A phenylalanine stands beside an arginine on the target's surface, at the edge of a nonpolar patch and close to a glycine-rich loop. The target is a putative IS110 family transposase from Octadecabacter arcticus, possibly a single domain of it, and the binder is a 75-residue miniprotein with three helices.

Target sequence: MLAVMGDTLGLEPMKPVSETQHILKELRAFRSGLVADRTRILSRQETQTLPITRRQSKTRLAHINKKIAEIGAEIGRLIQADDMMAHSMKIPRSIPGIGAICAATILIEMPEIGGMDRKQVASLTGVAPMTRQSGQWRGESFIQGSQKVVRDAHHMPALVAMRFNPDLKAKYQAMIKAGKPPKVALTALMRKLIELANALIKANRLWVNKYA

Starting binder: DSEDEFIKKMELFLDKMEKEAKKAKKNGNKEKAREKKQKMFRSFLSQVNKNGNDDIDSVAEFLEYAEDFFDELLQ

Predicted starting complex, target first:
Amino acid sequence: MLAVMGDTLGLEPMKPVSETQHILKELRAFRSGLVADRTRILSRQETQTLPITRRQSKTRLAHINKKIAEIGAEIGRLIQADDMMAHSMKIPRSIPGIGAICAATILIEMPEIGGMDRKQVASLTGVAPMTRQSGQWRGESFIQGSQKVVRDAHHMPALVAMRFNPDLKAKYQAMIKAGKPPKVALTALMRKLIELANALIKANRLWVNKYA
Amino acid sequence: DSEDEFIKKMELFLDKMEKEAKKAKKNGNKEKAREKKQKMFRSFLSQVNKNGNDDIDSVAEFLEYAEDFFDELLQ
Repeated sequence: MLAVMGDTLGLEPMKPVSETQHILKELRAFRSGLVADRTRILSRQETQTLPITRRQSKTRLAHINKKIAEIGAEIGRLIQADDMMAHSMKIPRSIPGIGAICAATILIEMPEIGGMDRKQVASLTGVAPMTRQSGQWRGESFIQGSQKVVRDAHHMPALVAMRFNPDLKAKYQAMIKAGKPPKVALTALMRKLIELANALIKANRLWVNKYA
Repeated sequence: DSEDEFIKKMELFLDKMEKEAKKAKKNGNKEKAREKKQKMFRSFLSQVNKNGNDDIDSVAEFLEYAEDFFDELLQ
């Protein structure tokens, strides 16, 4: 019986790892590295006064900007060439405040999106249930399905998103008024954004502004 | 706390970027706005770059999303 079950499981040719998914993860990681390199050059430019250092920094920035744009275009091309990914990209993009970078990051780094329950979403966003012990578990970085990139970025997209999303802005301001630190408030907003994206993809629906 | 102060600086920077993008779109000066985008990034980095290396990755991540925000407003 167990030997037969093992053979049955071994006959599943379902490699969930698509070649496209692997390629997209490499491209995204490479682009992120170029953005960090650009940021370092920009930071150092503020103290550069010599013609030769200013000229070389300007040339490096132009080159890096071209490479960032090139990688971004390739990511976009690969997503649009895959009908399922192109469709899955549209849904989080419909949420006010979710831009192309955030939607692509979710799609590439969180391929489970649309099939997760609430516990899985909280685990991936680095937000545990609100208990004394949950606060002590903030440092758990290797929970199942969790990616360092997604956890490390957990509050930056929310900071941008609330500028387009009045409901998120209102929730943020209410939390600040209640005395919560900005980083705690942003983490809560980010969890809500991932929960919403997951629910919309599961329901195969675009976000709709019910008052517009 | 220093992270919360950084978030406040990021909020102010997004306010500036939003104003500049909307002004440029209204006036049709998108190329000038793109040139100013990089100057705005440098100015922001000058204001927040007190610690050095460990903060650069967080700042780069923020600027990645801020740039996407700016570019979408310009379209």

Every structure and binding effect described here is a computational prediction, not a measurement. Each mutant carries replacements in the binder and is compared with the incumbent, the best design so far, which is initially the starting one.

## Positions 61 and 67

Is Glu61Ile/Glu67Asp predicted to bind more strongly than the incumbent? No, more weakly. In helix 3, Glu61 rests on target Ala153, whereas isoleucine meets Met156. Glu67 forms a salt bridge with target Arg38, which aspartate, one carbon shorter, loses. That lost reach is a plausible cost, though either replacement could be responsible.

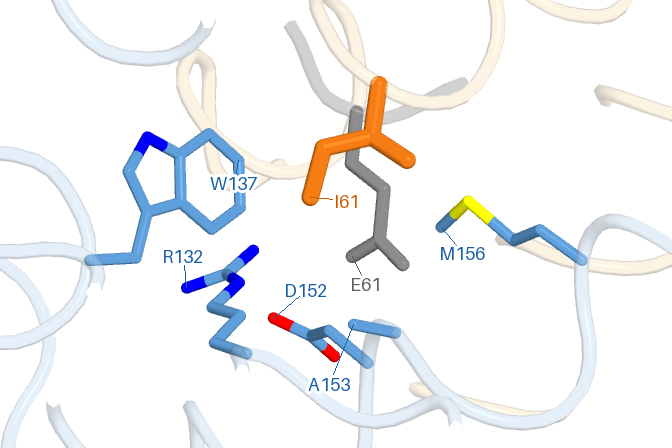
Glu61Ile near target Ala153 and Met156, with the old side chain gray, the new one orange and target residues blue. Only one of the repeated predictions is pictured each time, with dashes for its possible hydrogen bonds; the description keeps to bonds found in a majority of the models.

## Positions 68 and 69

Would one expect Asp68Glu/Phe69Met to bind less well? No, comparable binding is expected. Like Asp68, glutamate hydrogen-bonds to the target backbone at Ala100 and Ile101. Methionine keeps Phe69's contacts with target Val160 and Phe164 but leaves Arg163. The main polar and nonpolar roles survive, which may explain the tie.

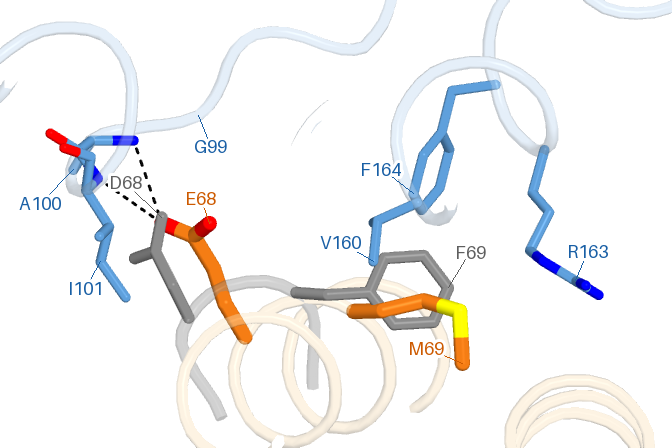
Asp68Glu/Phe69Met with target Ala100, Ile101, Val160, Arg163 and Phe164.

## Positions 15 and 69

How does Asp15Val/Phe69Tyr affect the modelled complex? Its stability is essentially unaltered. In helix 1, valine replaces Asp15's salt bridge to target Arg163 with simple packing. Tyrosine stays against target Phe164 and reaches the loop residues Gly97 and Ile98, but leaves Val160 and Arg163. Gains and losses may cancel.

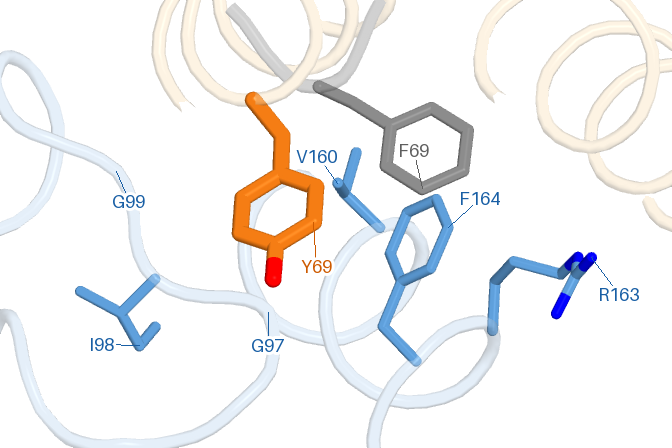
Phe69Tyr among target Gly97, Ile98, Val160, Arg163 and Phe164.

## Positions 43 and 67

Does Ser43Thr/Glu67Gln give a stronger predicted binder? No, a weaker one. Ser43 in helix 2 only grazes target Glu46, and threonine makes no lasting contact. Glutamine has glutamate's length without its charge and loses target Arg38, although binder Glu64 picks up that arginine. Both mutants that alter Glu67 fall behind, suggesting that its length and charge matter together.

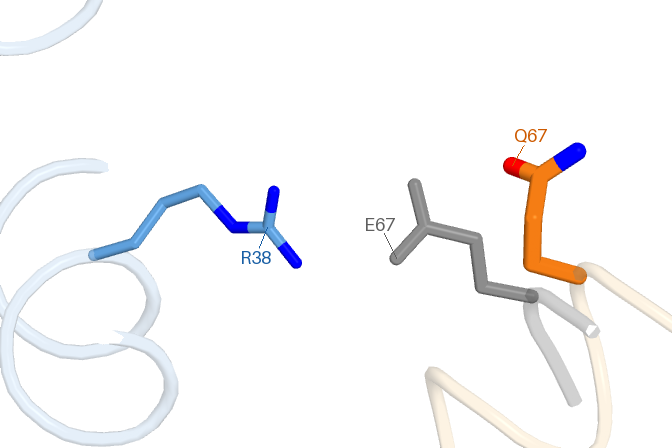
Glu67Gln beside target Arg38.

## Positions 65 and 66

Should Tyr65Trp/Ala66Phe be expected to weaken binding? Yes, much weaker binding is anticipated. Tyr65 lies against target Ile101, Cys102, Met156 and Pro157; tryptophan keeps these and adds Thr105. Ala66 skims target Val160, while phenylalanine finds no stable partner, and binder Phe62 loses target Leu159. Adjacent large rings may crowd the centre of the interface, though the contacts alone do not explain so large a drop.

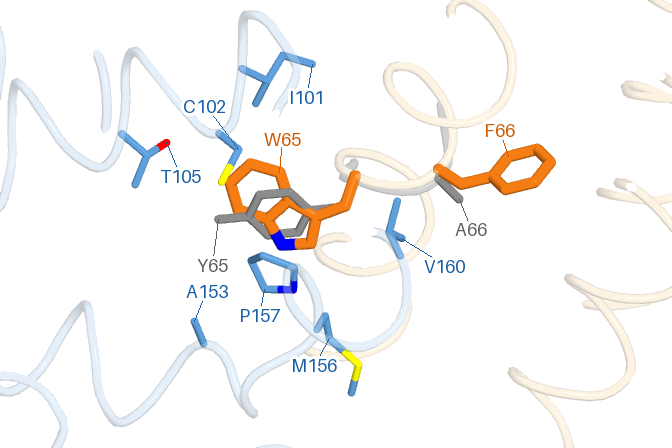
Tyr65Trp/Ala66Phe with target Ile101, Cys102, Thr105, Met156, Pro157 and Val160.

## Positions 42 and 63

What does Arg42Met/Leu63Glu do to the computed bound state? It destabilises it. Binder Arg42 lies against target Leu42 and hydrogen-bonds to Gln45; methionine retains only the leucine contact. Leu63 brushes target Thr39, while glutamate pairs with Arg38. The new salt bridge apparently cannot repay the lost hydrogen bond, the lost nonpolar side chain, or both.

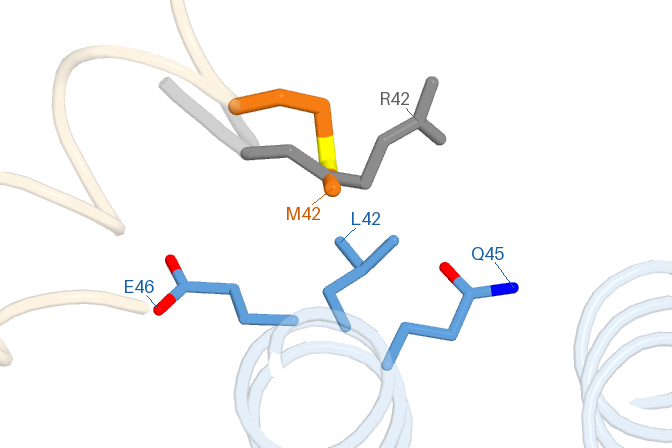
Arg42Met near target Leu42, Gln45 and Glu46.

## Positions 14 and 60

Is Leu14Ile/Ala60Leu a tighter binder in the prediction? No, it is far weaker. Leu14 touches target Leu159, Val160 and Arg163, and isoleucine trades the arginine for Met156. Ala60 sits against target Val35, Ala36 and Thr39, and leucine loses Val35. The whole binder shifts, bringing its Glu61 near the like-charged target Asp152. Extra bulk at 60 or altered branching at 14 may disturb a close fit.

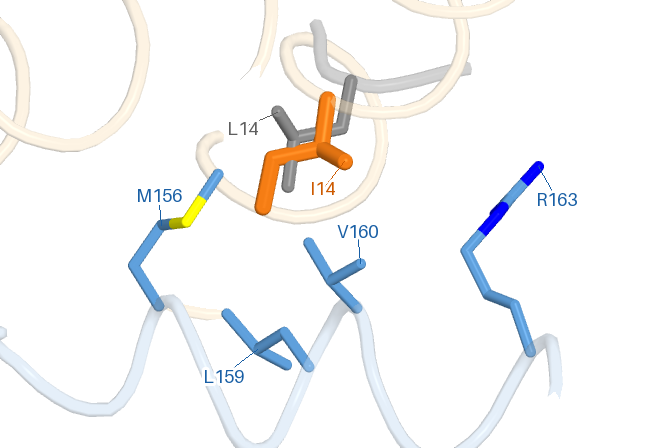
Leu14Ile with target Met156, Leu159, Val160 and Arg163.

## Positions 6 and 10

Would one anticipate poorer binding from Phe6Trp/Met10Arg? Yes, weaker binding is predicted. In helix 1, Phe6 has no regular target partner, while Met10 covers target Met156 and Leu159. Both new side chains hydrogen-bond to target Asp152, and arginine adds a salt bridge there but gives up Met156. Polar bonds must compete with water, so they may be poor compensation for nonpolar packing.

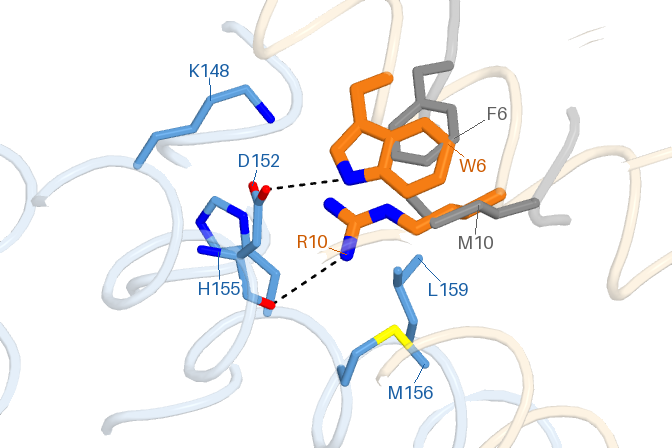
Phe6Trp/Met10Arg near target Asp152, Met156 and Leu159.

## Positions 45 and 64

How is Leu45Tyr/Glu64Asp predicted to affect the complex? The complex becomes less stable. Tyrosine keeps Leu45's contacts with target Thr39, Leu42 and Ser43, adding Glu46 and a hydrogen bond to Ser43. Aspartate preserves Glu64's salt bridge to target Arg31 but loses Ile101. Binder Gln38 and Phe41 also leave target Leu42, as in several other mutants, so the cause is uncertain.

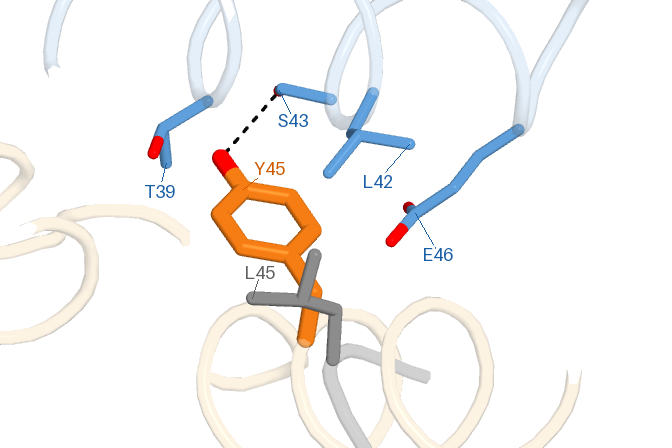
Leu45Tyr against target Thr39, Leu42, Ser43 and Glu46.

## Positions 34 and 69

Is Arg34Gln/Phe69Ile predicted to outbind the incumbent? Yes, it is stronger and becomes the new incumbent. Neither residue at 34 engages the target. Isoleucine leaves target Arg163 but keeps Val160 and Phe164 while reaching Gly97 and Ile98, a combination neither methionine nor tyrosine achieves. Binder Leu14 and Glu18 now meet target Phe164, and Glu11 exchanges target Tyr172 and Leu159 for a salt bridge to Lys169. A compact branched side chain may fit this pocket better, though a contribution from Gln34 cannot be excluded.

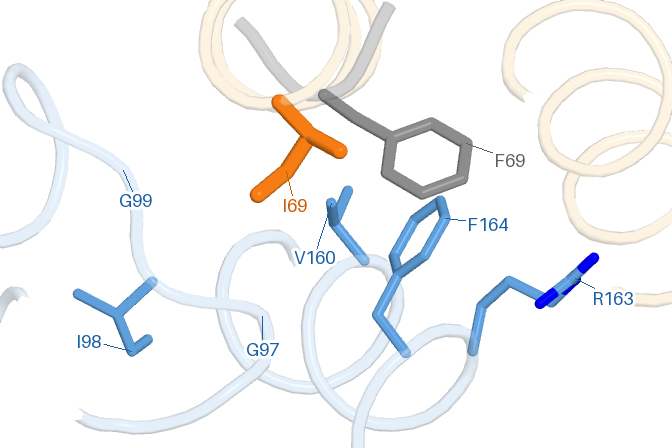
Phe69Ile among target Gly97, Ile98, Val160, Arg163 and Phe164.

## Positions 49 and 63

Would one expect Asn49Lys/Leu63Phe to lose affinity? No, better binding is expected, and both replacements join Gln34 and Ile69 in the incumbent. Asn49 in helix 2 hydrogen-bonds to target Ser43. The longer, positive lysine keeps that bond, adds the serine's backbone and forms a salt bridge with target Glu46. Phenylalanine settles against target Thr39, which leucine only brushes. Either change, or both, could supply the gain.

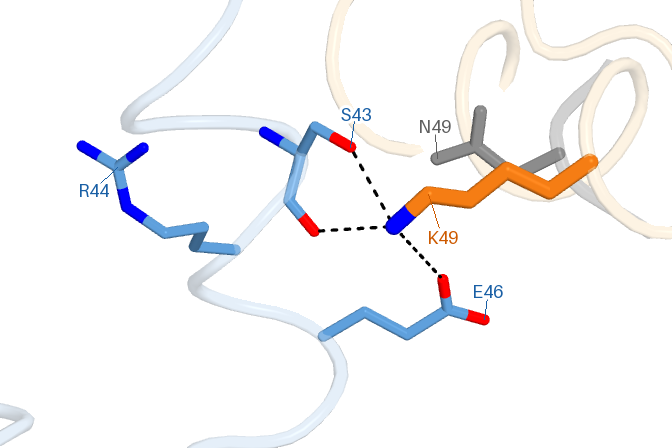
Asn49Lys beside target Ser43, Arg44 and Glu46.

## Positions 36 and 38

What is the impact of Lys36Ala/Gln38Glu on the modelled bound state? There is little or none. Position 36 stays clear of the target with either residue. Glutamate keeps Gln38's hydrogen bond to target Asn65 but drops its contact with Leu42. An amide and a carboxylate can both accept that bond, which may be enough here.

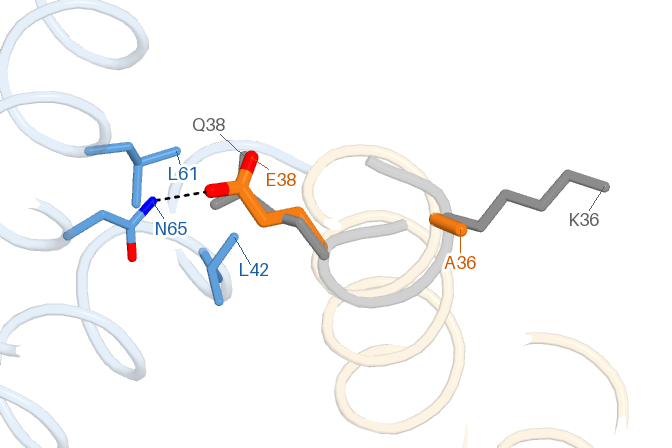
Lys36Ala/Gln38Glu, with target Leu42, Leu61 and Asn65.

## Positions 3 and 38

Does Glu3His/Gln38Glu bind more strongly in the model? No, about equally. Glu38 again holds target Asn65. Near the binder's N-terminus, Glu3 forms a salt bridge with target Lys183, which histidine hardly reaches. This peripheral charge pair appears dispensable, perhaps because water screens it.

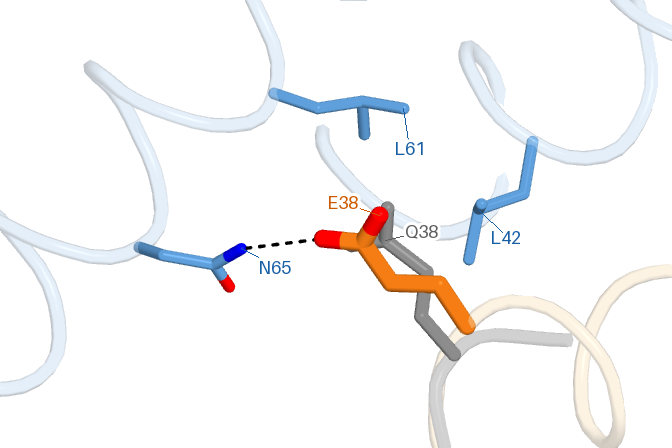
Gln38Glu near target Leu42, Leu61 and Asn65.

## Positions 29 and 72

Is weaker binding anticipated for Asn29Asp/Glu72Asp? No, the prediction is comparable. Position 29 lies in a binder loop and has no target partner before or after. Near the end of helix 3, aspartate maintains Glu72's salt bridge with target Arg93. Unlike at 67, the shorter acid still reaches its arginine.

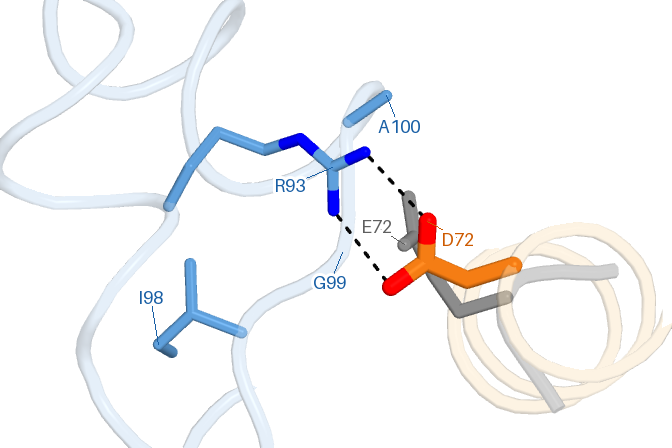
Glu72Asp with target Arg93 and the Ile98 to Ala100 loop.

## Positions 55 and 68

How does the predicted complex respond to Asp55Trp/Asp68Arg? It is greatly destabilised. Asp55, in a binder loop, grazes target Val150 and Arg151, while tryptophan finds no lasting contact. In the incumbent, Asp68 hydrogen-bonds to the backbone of target Ala100, Ile101 and Cys102. Arginine abandons these for the Gly97 backbone and Phe164, and the binder shifts.

Backbone NH groups at the start of a helix welcome a carboxylate, and arginine cannot accept their hydrogen bonds. Since glutamate is tolerated at 68, losing the acid is the likely cause, although Trp55 may contribute.

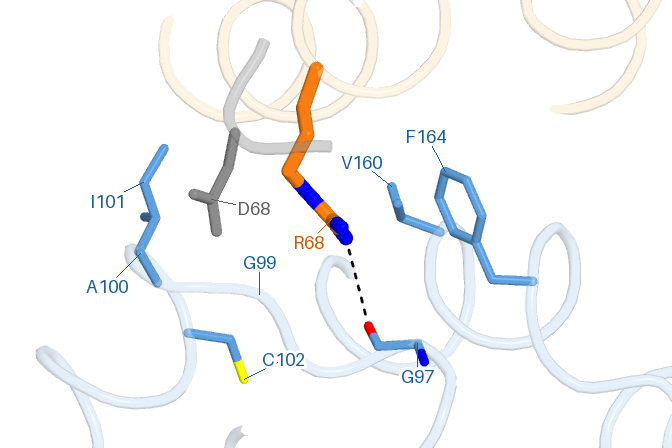
Asp68Arg near target Gly97, Ala100, Ile101, Cys102 and Phe164.

## Positions 4 and 8

Is Asp4Lys/Lys8Arg computed to be a stronger binder? No, it is equivalent. Lysine rests on target Pro182 just as Asp4 does, and neither residue at 8 makes steady contact. Proline carries no charge, which may be why reversing the charge beside it matters so little.

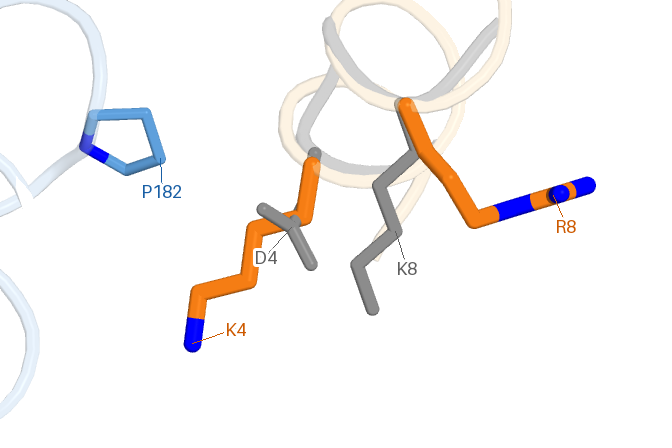
Asp4Lys/Lys8Arg near target Pro182.

## Positions 41 and 57

Would one expect Phe41Met/Asp57Gln to bind less tightly? No, similar binding is expected. Methionine keeps Phe41's contact with target Leu42 and adds Arg38, while glutamine gives up Asp57's salt bridge to target Arg40. Either the bridge contributes little or the new packing offsets its loss.

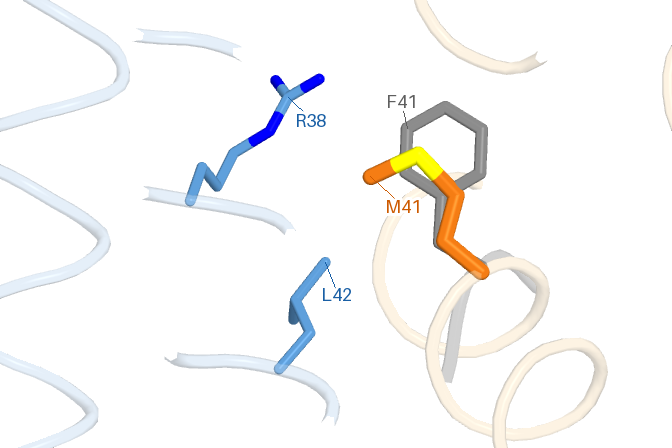
Phe41Met against target Arg38 and Leu42.

## Positions 9 and 72

What effect does Lys9Ile/Glu72Asp have on the computed bound state? It leaves it much the same. Neither lysine nor isoleucine at position 9 of helix 1 engages the target. Asp72 once more pairs with target Arg93, supporting the idea that either acid serves there.

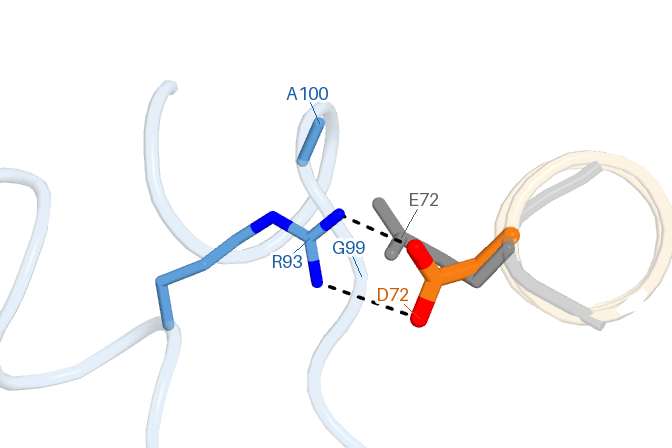
Glu72Asp beside target Arg93, Gly99 and Ala100.

## What the target asks of a binder

The best design overall carries Arg34Gln/Asn49Lys/Leu63Phe/Phe69Ile. It is predicted to bind better than the starting design, with a confidently modelled interface.

Final binder: DSEDEFIKKMELFLDKMEKEAKKAKKNGNKEKAQEKKQKMFRSFLSQVKKNGNDDIDSVAEFFEYAEDIFDELLQ

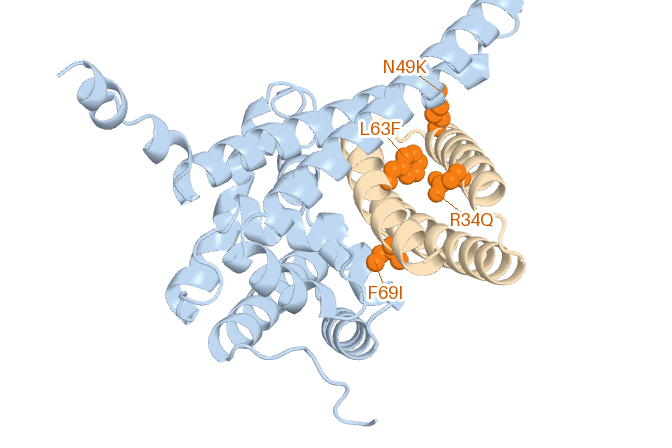
The final complex, with the target pale blue, the binder pale orange and side chains that differ from the start as orange spheres.

The predictions favor close nonpolar packing over the target patch running from Met156 to Phe164, supplied by binder Met10, Leu14, Phe62, Tyr65 and Ile69. Along the target helix bearing Thr39, they favor small Ala60 alongside Leu45 and Phe63. Because replacements come in pairs, each single-position preference is an inference.

Among polar contacts, the predictions favor an acid at binder position 68 for the target backbone at Ala100 to Cys102, glutamate at 67 for target Arg38, and lysine at 49 for target Ser43 and Glu46. Binder Arg42 and Glu64 seem worth keeping, and either acid at 72 suits target Arg93. Binder positions 3, 4, 8, 9, 29 and 36 appear permissive.

The predictions argue against arginine at 68 or 10, a shortened or neutral side chain at 67, and extra bulk at 60 or at 65 and 66 together. New hydrogen bonds and salt bridges do not appear to justify disturbing the close nonpolar fit.